Q: The target is bacterial dodecin, with this sequence: MAVLKVIEVLASSNKSWEQATANAVKEASKTIKNIRSVYVNEQSAVVTGDTVSEFRVNVKITFEVK

The starting nanobody, numbered sequentially like the target, is: QVQLQESGGGLVQPGGSLRLSCAASGSISSIYAMGWYRQVPGKERELVATIFSNGFTNFADSARGRFTISRGNAKNTVYLQMNNLKPEDTAVYYCWSELKSRRFPRTWGQGTQVTVSS

In silico complex, binder last:
Amino acid sequence: MAVLKVIEVLASSNKSWEQATANAVKEASKTIKNIRSVYVNEQSAVVTGDTVSEFRVNVKITFEVK
Amino acid sequence: QVQLQESGGGLVQPGGSLRLSCAASGSISSIYAMGWYRQVPGKERELVATIFSNGFTNFADSARGRFTISRGNAKNTVYLQMNNLKPEDTAVYYCWSELKSRRFPRTWGQGTQVTVSS
Repeated sequence: MAVLKVIEVLASSNKSWEQATANAVKEASKTIKNIRSVYVNEQSAVVTGDTVSEFRVNVKITFEVK
Repeated sequence: QVQLQESGGGLVQPGGSLRLSCAASGSISSIYAMGWYRQVPGKERELVATIFSNGFTNFADSARGRFTISRGNAKNTVYLQMNNLKPEDTAVYYCWSELKSRRFPRTWGQGTQVTVSS
């Protein structure tokens, strides 16, 4: 019987929310095996002047523990 | 409320290093992220580095590889270690913090001048 665990990860990128999500998964993968999915809880951004300067995500990463 | 106290700026030669410190006081358990922006006169502030409450970090392309950001053991102080400094790193560096609620604007420090010249 496989157990699924979920962790919350905060991450960002200067380029896009897609890259921020990828960054979250990449960082989690350094210590977590068998990542199965990522769920984006929130997207937010920092605005500097009239441009978006940082793309931020709060995600839940689901992984399998055997 | 969170209050920020910056230190560590100064004059340094090209190739040198500086370590900036930002001490937060007040409701520090409510902090979501801290970091550094810098501003050259006449330009917009630009992101240098961010550290989130979970330890994740982000850097501007100009800083990646040369700067590191870290949090002190008590979680109320953030450090920006700046190595291999270049004249284009000359700016006023502002510490900032964001609360978990994010209903309120960022708290900013007063800024600390970093000057890189021979």

None of these binders has been made or tested, and all structures and binding effects are predictions.

What does Phe52His do in the binder's CDR2?

A: Phe52 rests against the target's Leu10, Ala11, Ser12 and Arg56. With histidine, predicted binding is probably weaker. The mutant has no reliable pose, but a smaller, more polar ring may cover this patch less well.

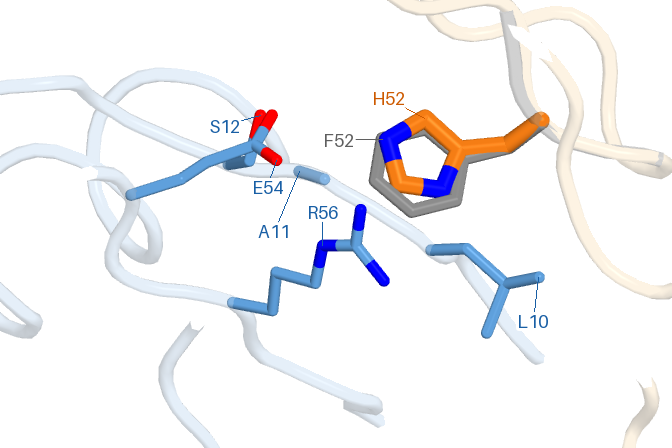
Phe52His overlaid on the earlier pose near target Leu10, Ser12 and Arg56, with the old side chain gray, the new one orange and target residues blue. These views use one predicted model apiece and draw its polar contacts as dashes; the text follows the consensus of the predictions, so the two can differ.

Q: What about Asn58Asp, also in CDR2?

A: The binder's Asn58 hydrogen-bonds to target Ser12, Asn14 and Glu54. The modelled interaction gets weaker, and the mutant's placement is uncertain. Aspartate has a similar shape, but it cannot donate a side-chain hydrogen bond and would likely repel Glu54.

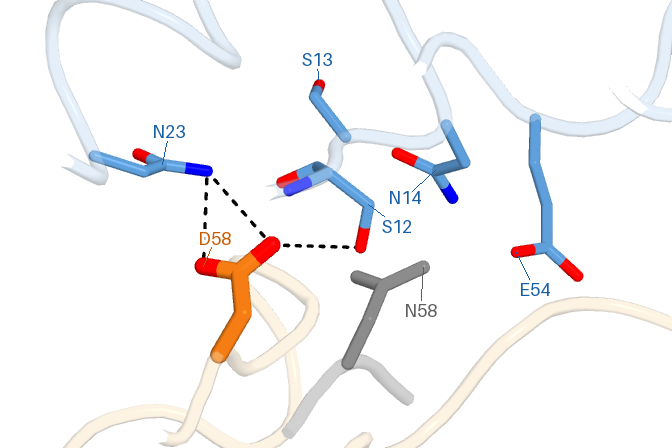
Asn58Asp with target Ser12, Asn14 and Glu54.

Q: And Leu99Pro in CDR3?

A: Leu99 has no lasting contact with dodecin. This mutant is predicted to bind more weakly and has no dependable pose. Proline may distort the backbone beside the binder's Glu98, which forms a salt bridge with target Arg56.

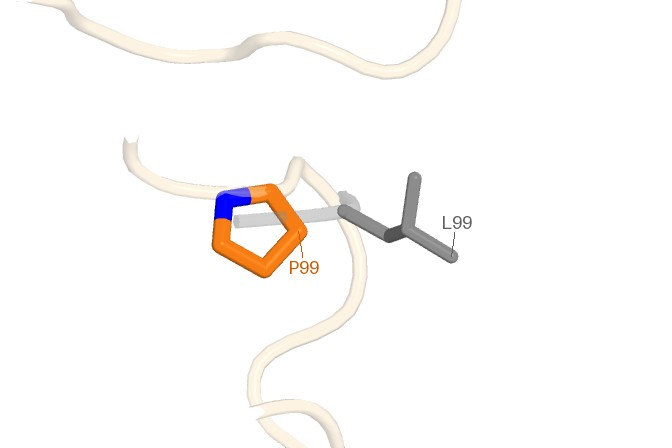
Leu99Pro, with no target residue near enough to show.

Q: How does Asn58Tyr fare?

A: It replaces the same amide that bonds to target Ser12, Asn14 and Glu54. Predicted binding is weaker, with no trustworthy pose. A bulky ring probably cannot reproduce those bonds. Together with aspartate, this suggests that both size and hydrogen-bonding pattern matter here.

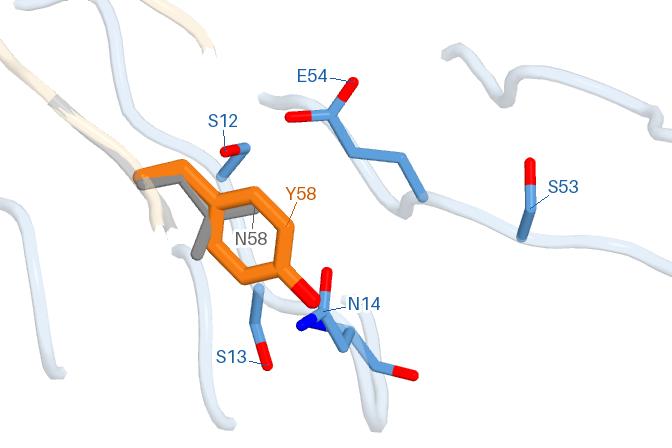
Asn58Tyr overlaid on the earlier pose near target Ser12, Asn14 and Glu54.

Q: What happens with Arg103Pro in CDR3?

A: Arg103 makes no steady contact with the target. The modelled interaction gets stronger, so this mutant becomes the working design. Proline makes no steady contact either. It might stiffen the loop in a useful shape, though the contacts themselves offer no explanation.

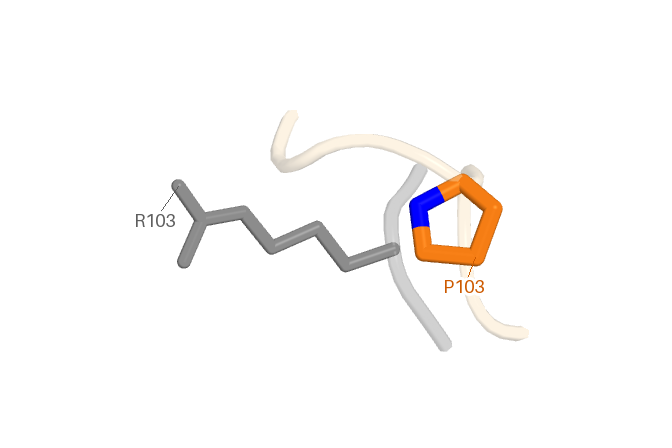
Arg103Pro, with no target residue within drawing distance.

Q: What does Phe59Leu do on that background?

A: The binder's Phe59 hydrogen-bonds to target Asn14 through its backbone. The mutant is predicted to bind more tightly, and Leu59 joins Pro103 in the working design. The backbone bond survives, and the binder's framework residue Leu47 now packs against target Val46. Perhaps the smaller side chain lets this surface settle closer to dodecin.

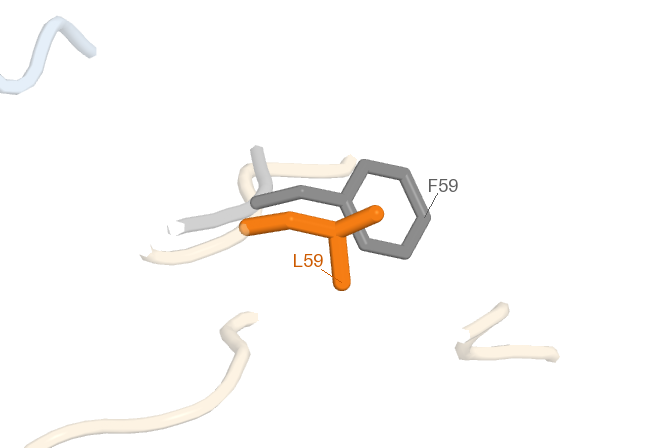
Phe59Leu, with no target residue close enough to draw.

Q: How about Asn54Arg in the binder's CDR2?

A: Asn54 lies against target Leu10 and hydrogen-bonds to its backbone. Predicted binding is weaker than for the working design. Arginine forms a salt bridge with target Glu8 but gives up both Leu10 contacts. An ion pair on a long, flexible side chain apparently does not repay the loss of a close fit to the strand.

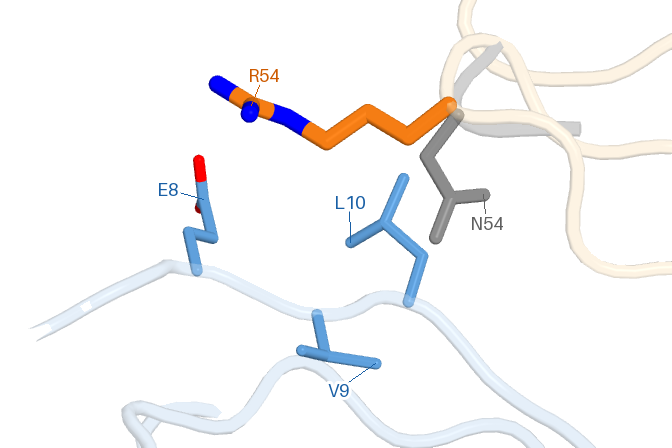
Asn54Arg with target Glu8, Val9 and Leu10.

Q: What follows from Glu98Leu in CDR3?

A: Glu98 makes the salt bridge to target Arg56. The modelled interaction gets far weaker, and no convincing pose emerges. Leucine cannot pair with that arginine, whose positive charge would probably be left uncompensated close to the binder's own Arg106.

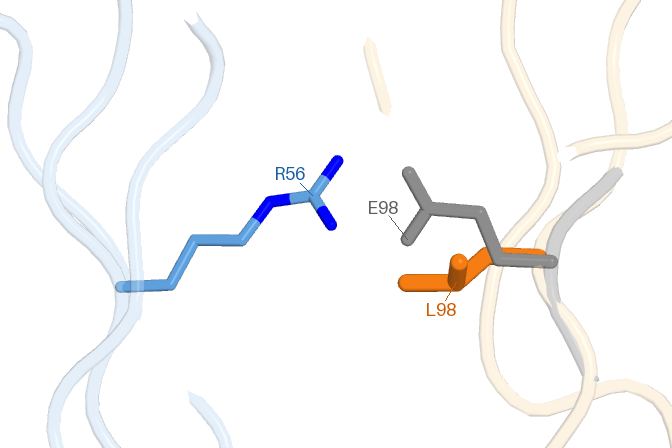
Glu98Leu overlaid on the earlier pose beside target Arg56.

Q: And the binder edit Ser53Met?

A: This CDR2 serine only grazes target Leu10. Predicted binding is about the same, so the working design keeps serine. Methionine does pack against Leu10, but the gain may be offset by the cost of holding a flexible side chain still.

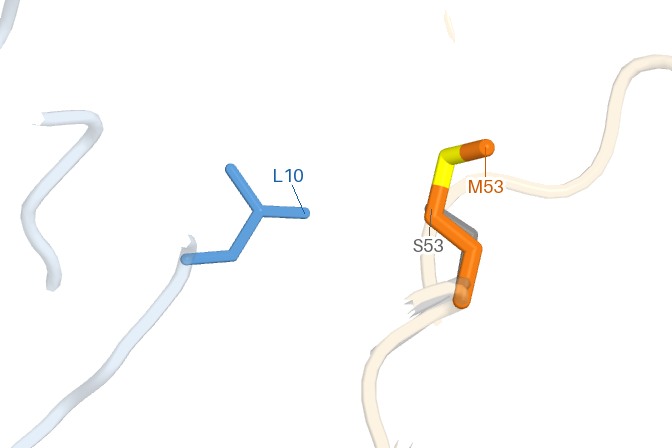
Ser53Met beside target Leu10.

Q: What does Phe52Tyr do?

A: In the working design, Phe52 sits against target Leu10, Ser12 and Arg56. The mutant is predicted to bind far more weakly, and its pose is unreliable. Tyrosine adds only a hydroxyl, which may lack room or a hydrogen-bond partner. Taken with histidine, it suggests a preference for a wholly nonpolar ring.

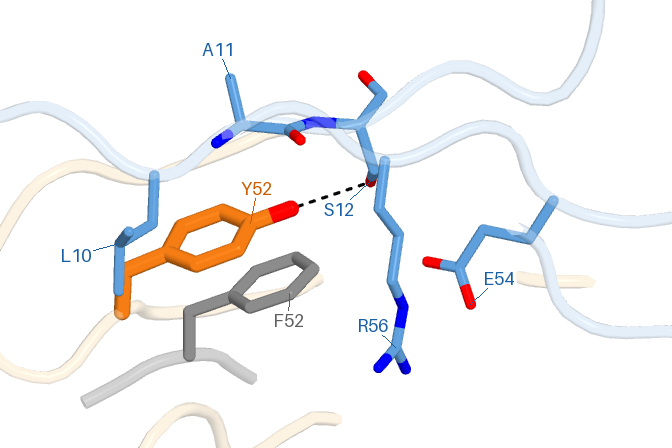
Phe52Tyr with target Leu10, Ala11, Ser12, Glu54 and Arg56.

Q: What about Phe56Ile in the binder's CDR2?

A: Phe56 spans the target's Leu10, Ala11 and Ser12 on a strand and its Asn23 and Glu27 on a helix. With isoleucine, predicted binding is much weaker and the placement is in doubt. Being hydrophobic seems insufficient: a shorter, branched side chain probably cannot bridge strand and helix as the flat ring does.

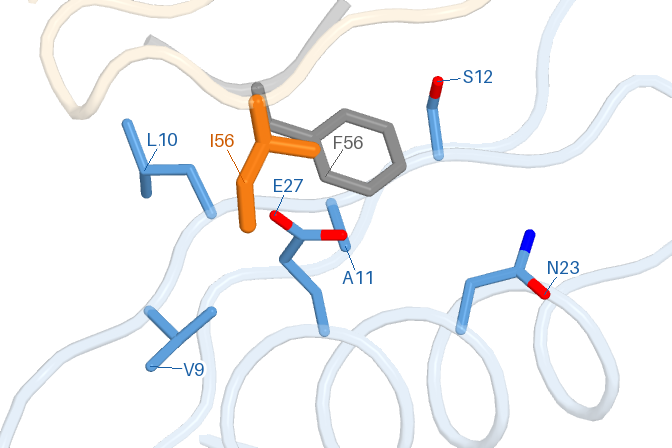
Phe56Ile with target Leu10, Ala11, Ser12, Asn23 and Glu27.

Q: How does Phe104Met fare in CDR3?

A: Phe104 just brushes target Glu42. The modelled interaction is essentially unchanged, and the edit is not kept. Methionine lightly touches target Arg56 instead, so this peripheral position does not appear to need an aromatic ring.

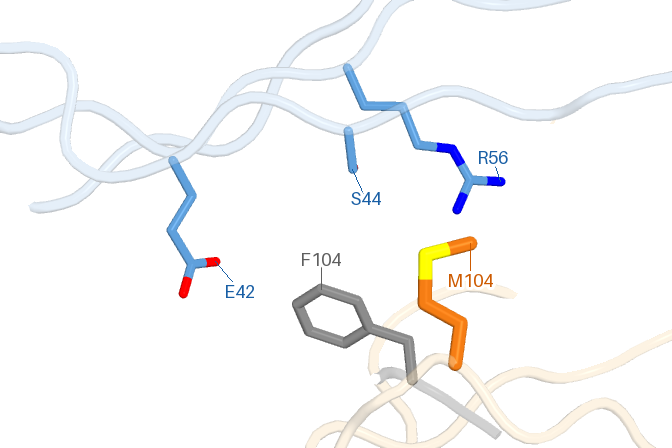
Phe104Met with target Glu42, Ser44 and Arg56.

Q: And Glu98Gln?

A: This again replaces the binder's salt-bridge partner for target Arg56. Predicted binding is far weaker, with no well-defined pose. Glutamine keeps glutamate's size and can still hydrogen-bond, so this result and the leucine one both point to the negative charge as the essential feature.

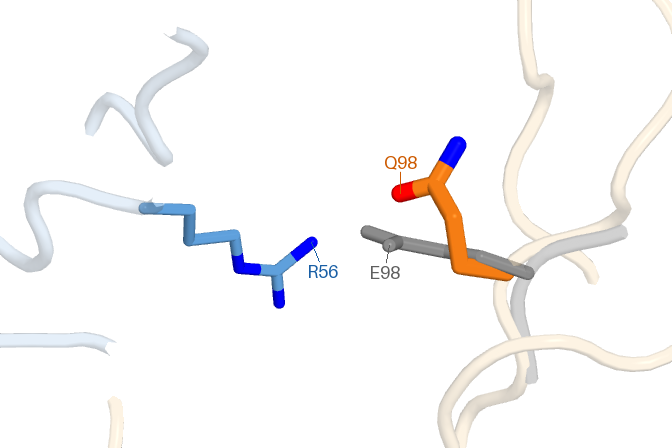
Glu98Gln overlaid on the earlier pose beside target Arg56.

Q: What happens with Ile31Phe in CDR1?

A: Ile31 has no persistent contact with dodecin. The mutant is predicted to bind more tightly, and Phe31 enters the working design alongside Leu59 and Pro103. The new ring has no persistent target contact either, so the cause is unclear. It could help position the binder's neighbouring Tyr32, which packs against target Leu10.

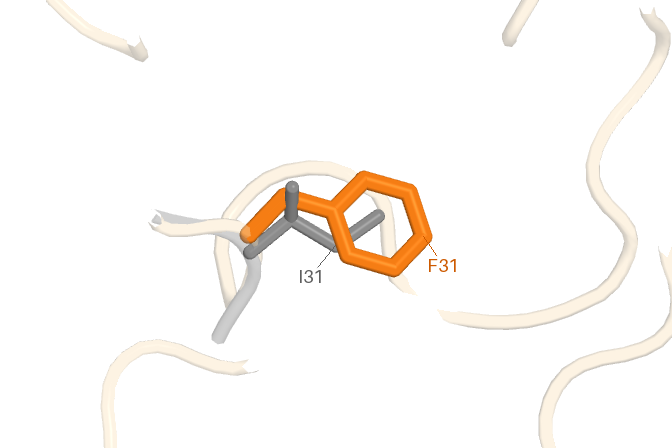
Ile31Phe, with no target residue near enough to appear.

Q: What does Ser53Thr do in the binder?

A: Ser53 still makes only glancing contact with target Leu10. Predicted binding stays about level, and serine remains. Threonine touches Leu10 just as lightly. As with methionine, the position seems to accept a larger side chain without benefiting from it.

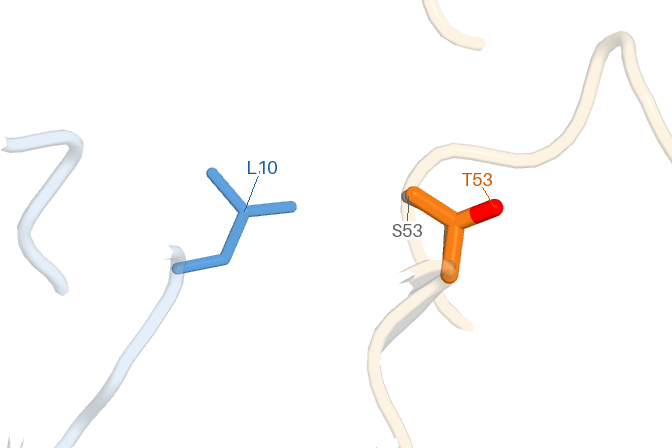
Ser53Thr beside target Leu10.

Q: And Phe104Gly?

A: In the current working design, Phe104 skims target Glu42 and Ser44. The modelled interaction gets weaker. Glycine makes no steady contact, and the salt bridge between binder Arg102 and target Glu42 disappears. Since methionine is tolerated, a sizeable side chain may support the loop, whereas glycine leaves it too flexible.

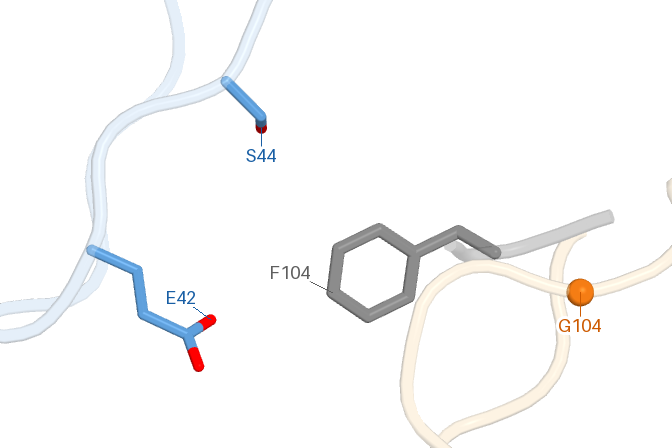
Phe104Gly with target Glu42 and Ser44.

Q: Which design comes out best overall?

A: The one carrying Ile31Phe/Phe59Leu/Arg103Pro is predicted to bind far more tightly than the starting nanobody, with moderate confidence in its modelled interface. Its sequence is: QVQLQESGGGLVQPGGSLRLSCAASGSISSFYAMGWYRQVPGKERELVATIFSNGFTNLADSARGRFTISRGNAKNTVYLQMNNLKPEDTAVYYCWSELKSRPFPRTWGQGTQVTVSS

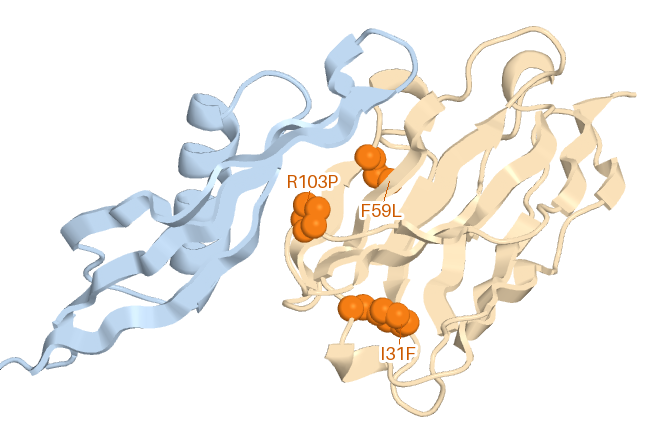
The final complex, with dodecin pale blue, the binder pale orange and the side chains that differ from the start as orange spheres.

Q: What does this target want from a binder?

A: The predictions favor phenylalanines at binder positions 52 and 56, covering the target strand from Leu10 to Ser12, with Phe56 also reaching the helix. They favor small amides at binder positions 54 and 58, the first bonding to the backbone of target Leu10 and the second to target Asn14 and Glu54. Binder position 98 needs a negative charge facing target Arg56.

Around this core, binder Tyr32 and Leu47 add packing, Thr50 bonds to target Glu54, Asp61 bonds to target Asn14, and Arg102 pairs with target Glu42, although none of these is varied directly. The predicted gains come from Phe31, Leu59 and Pro103, whose side chains have no steady target contact and probably act by shaping the binder. Binder position 53 tolerates methionine or threonine, and 104 tolerates methionine.

In the binder, the predictions argue against neutralizing Glu98, making the ring at 52 more polar, shrinking the ring at 56, putting arginine at 54, or putting an acid or a bulky ring at 58. They also disfavor proline at 99 and glycine at 104, so even residues that hardly touch dodecin deserve care.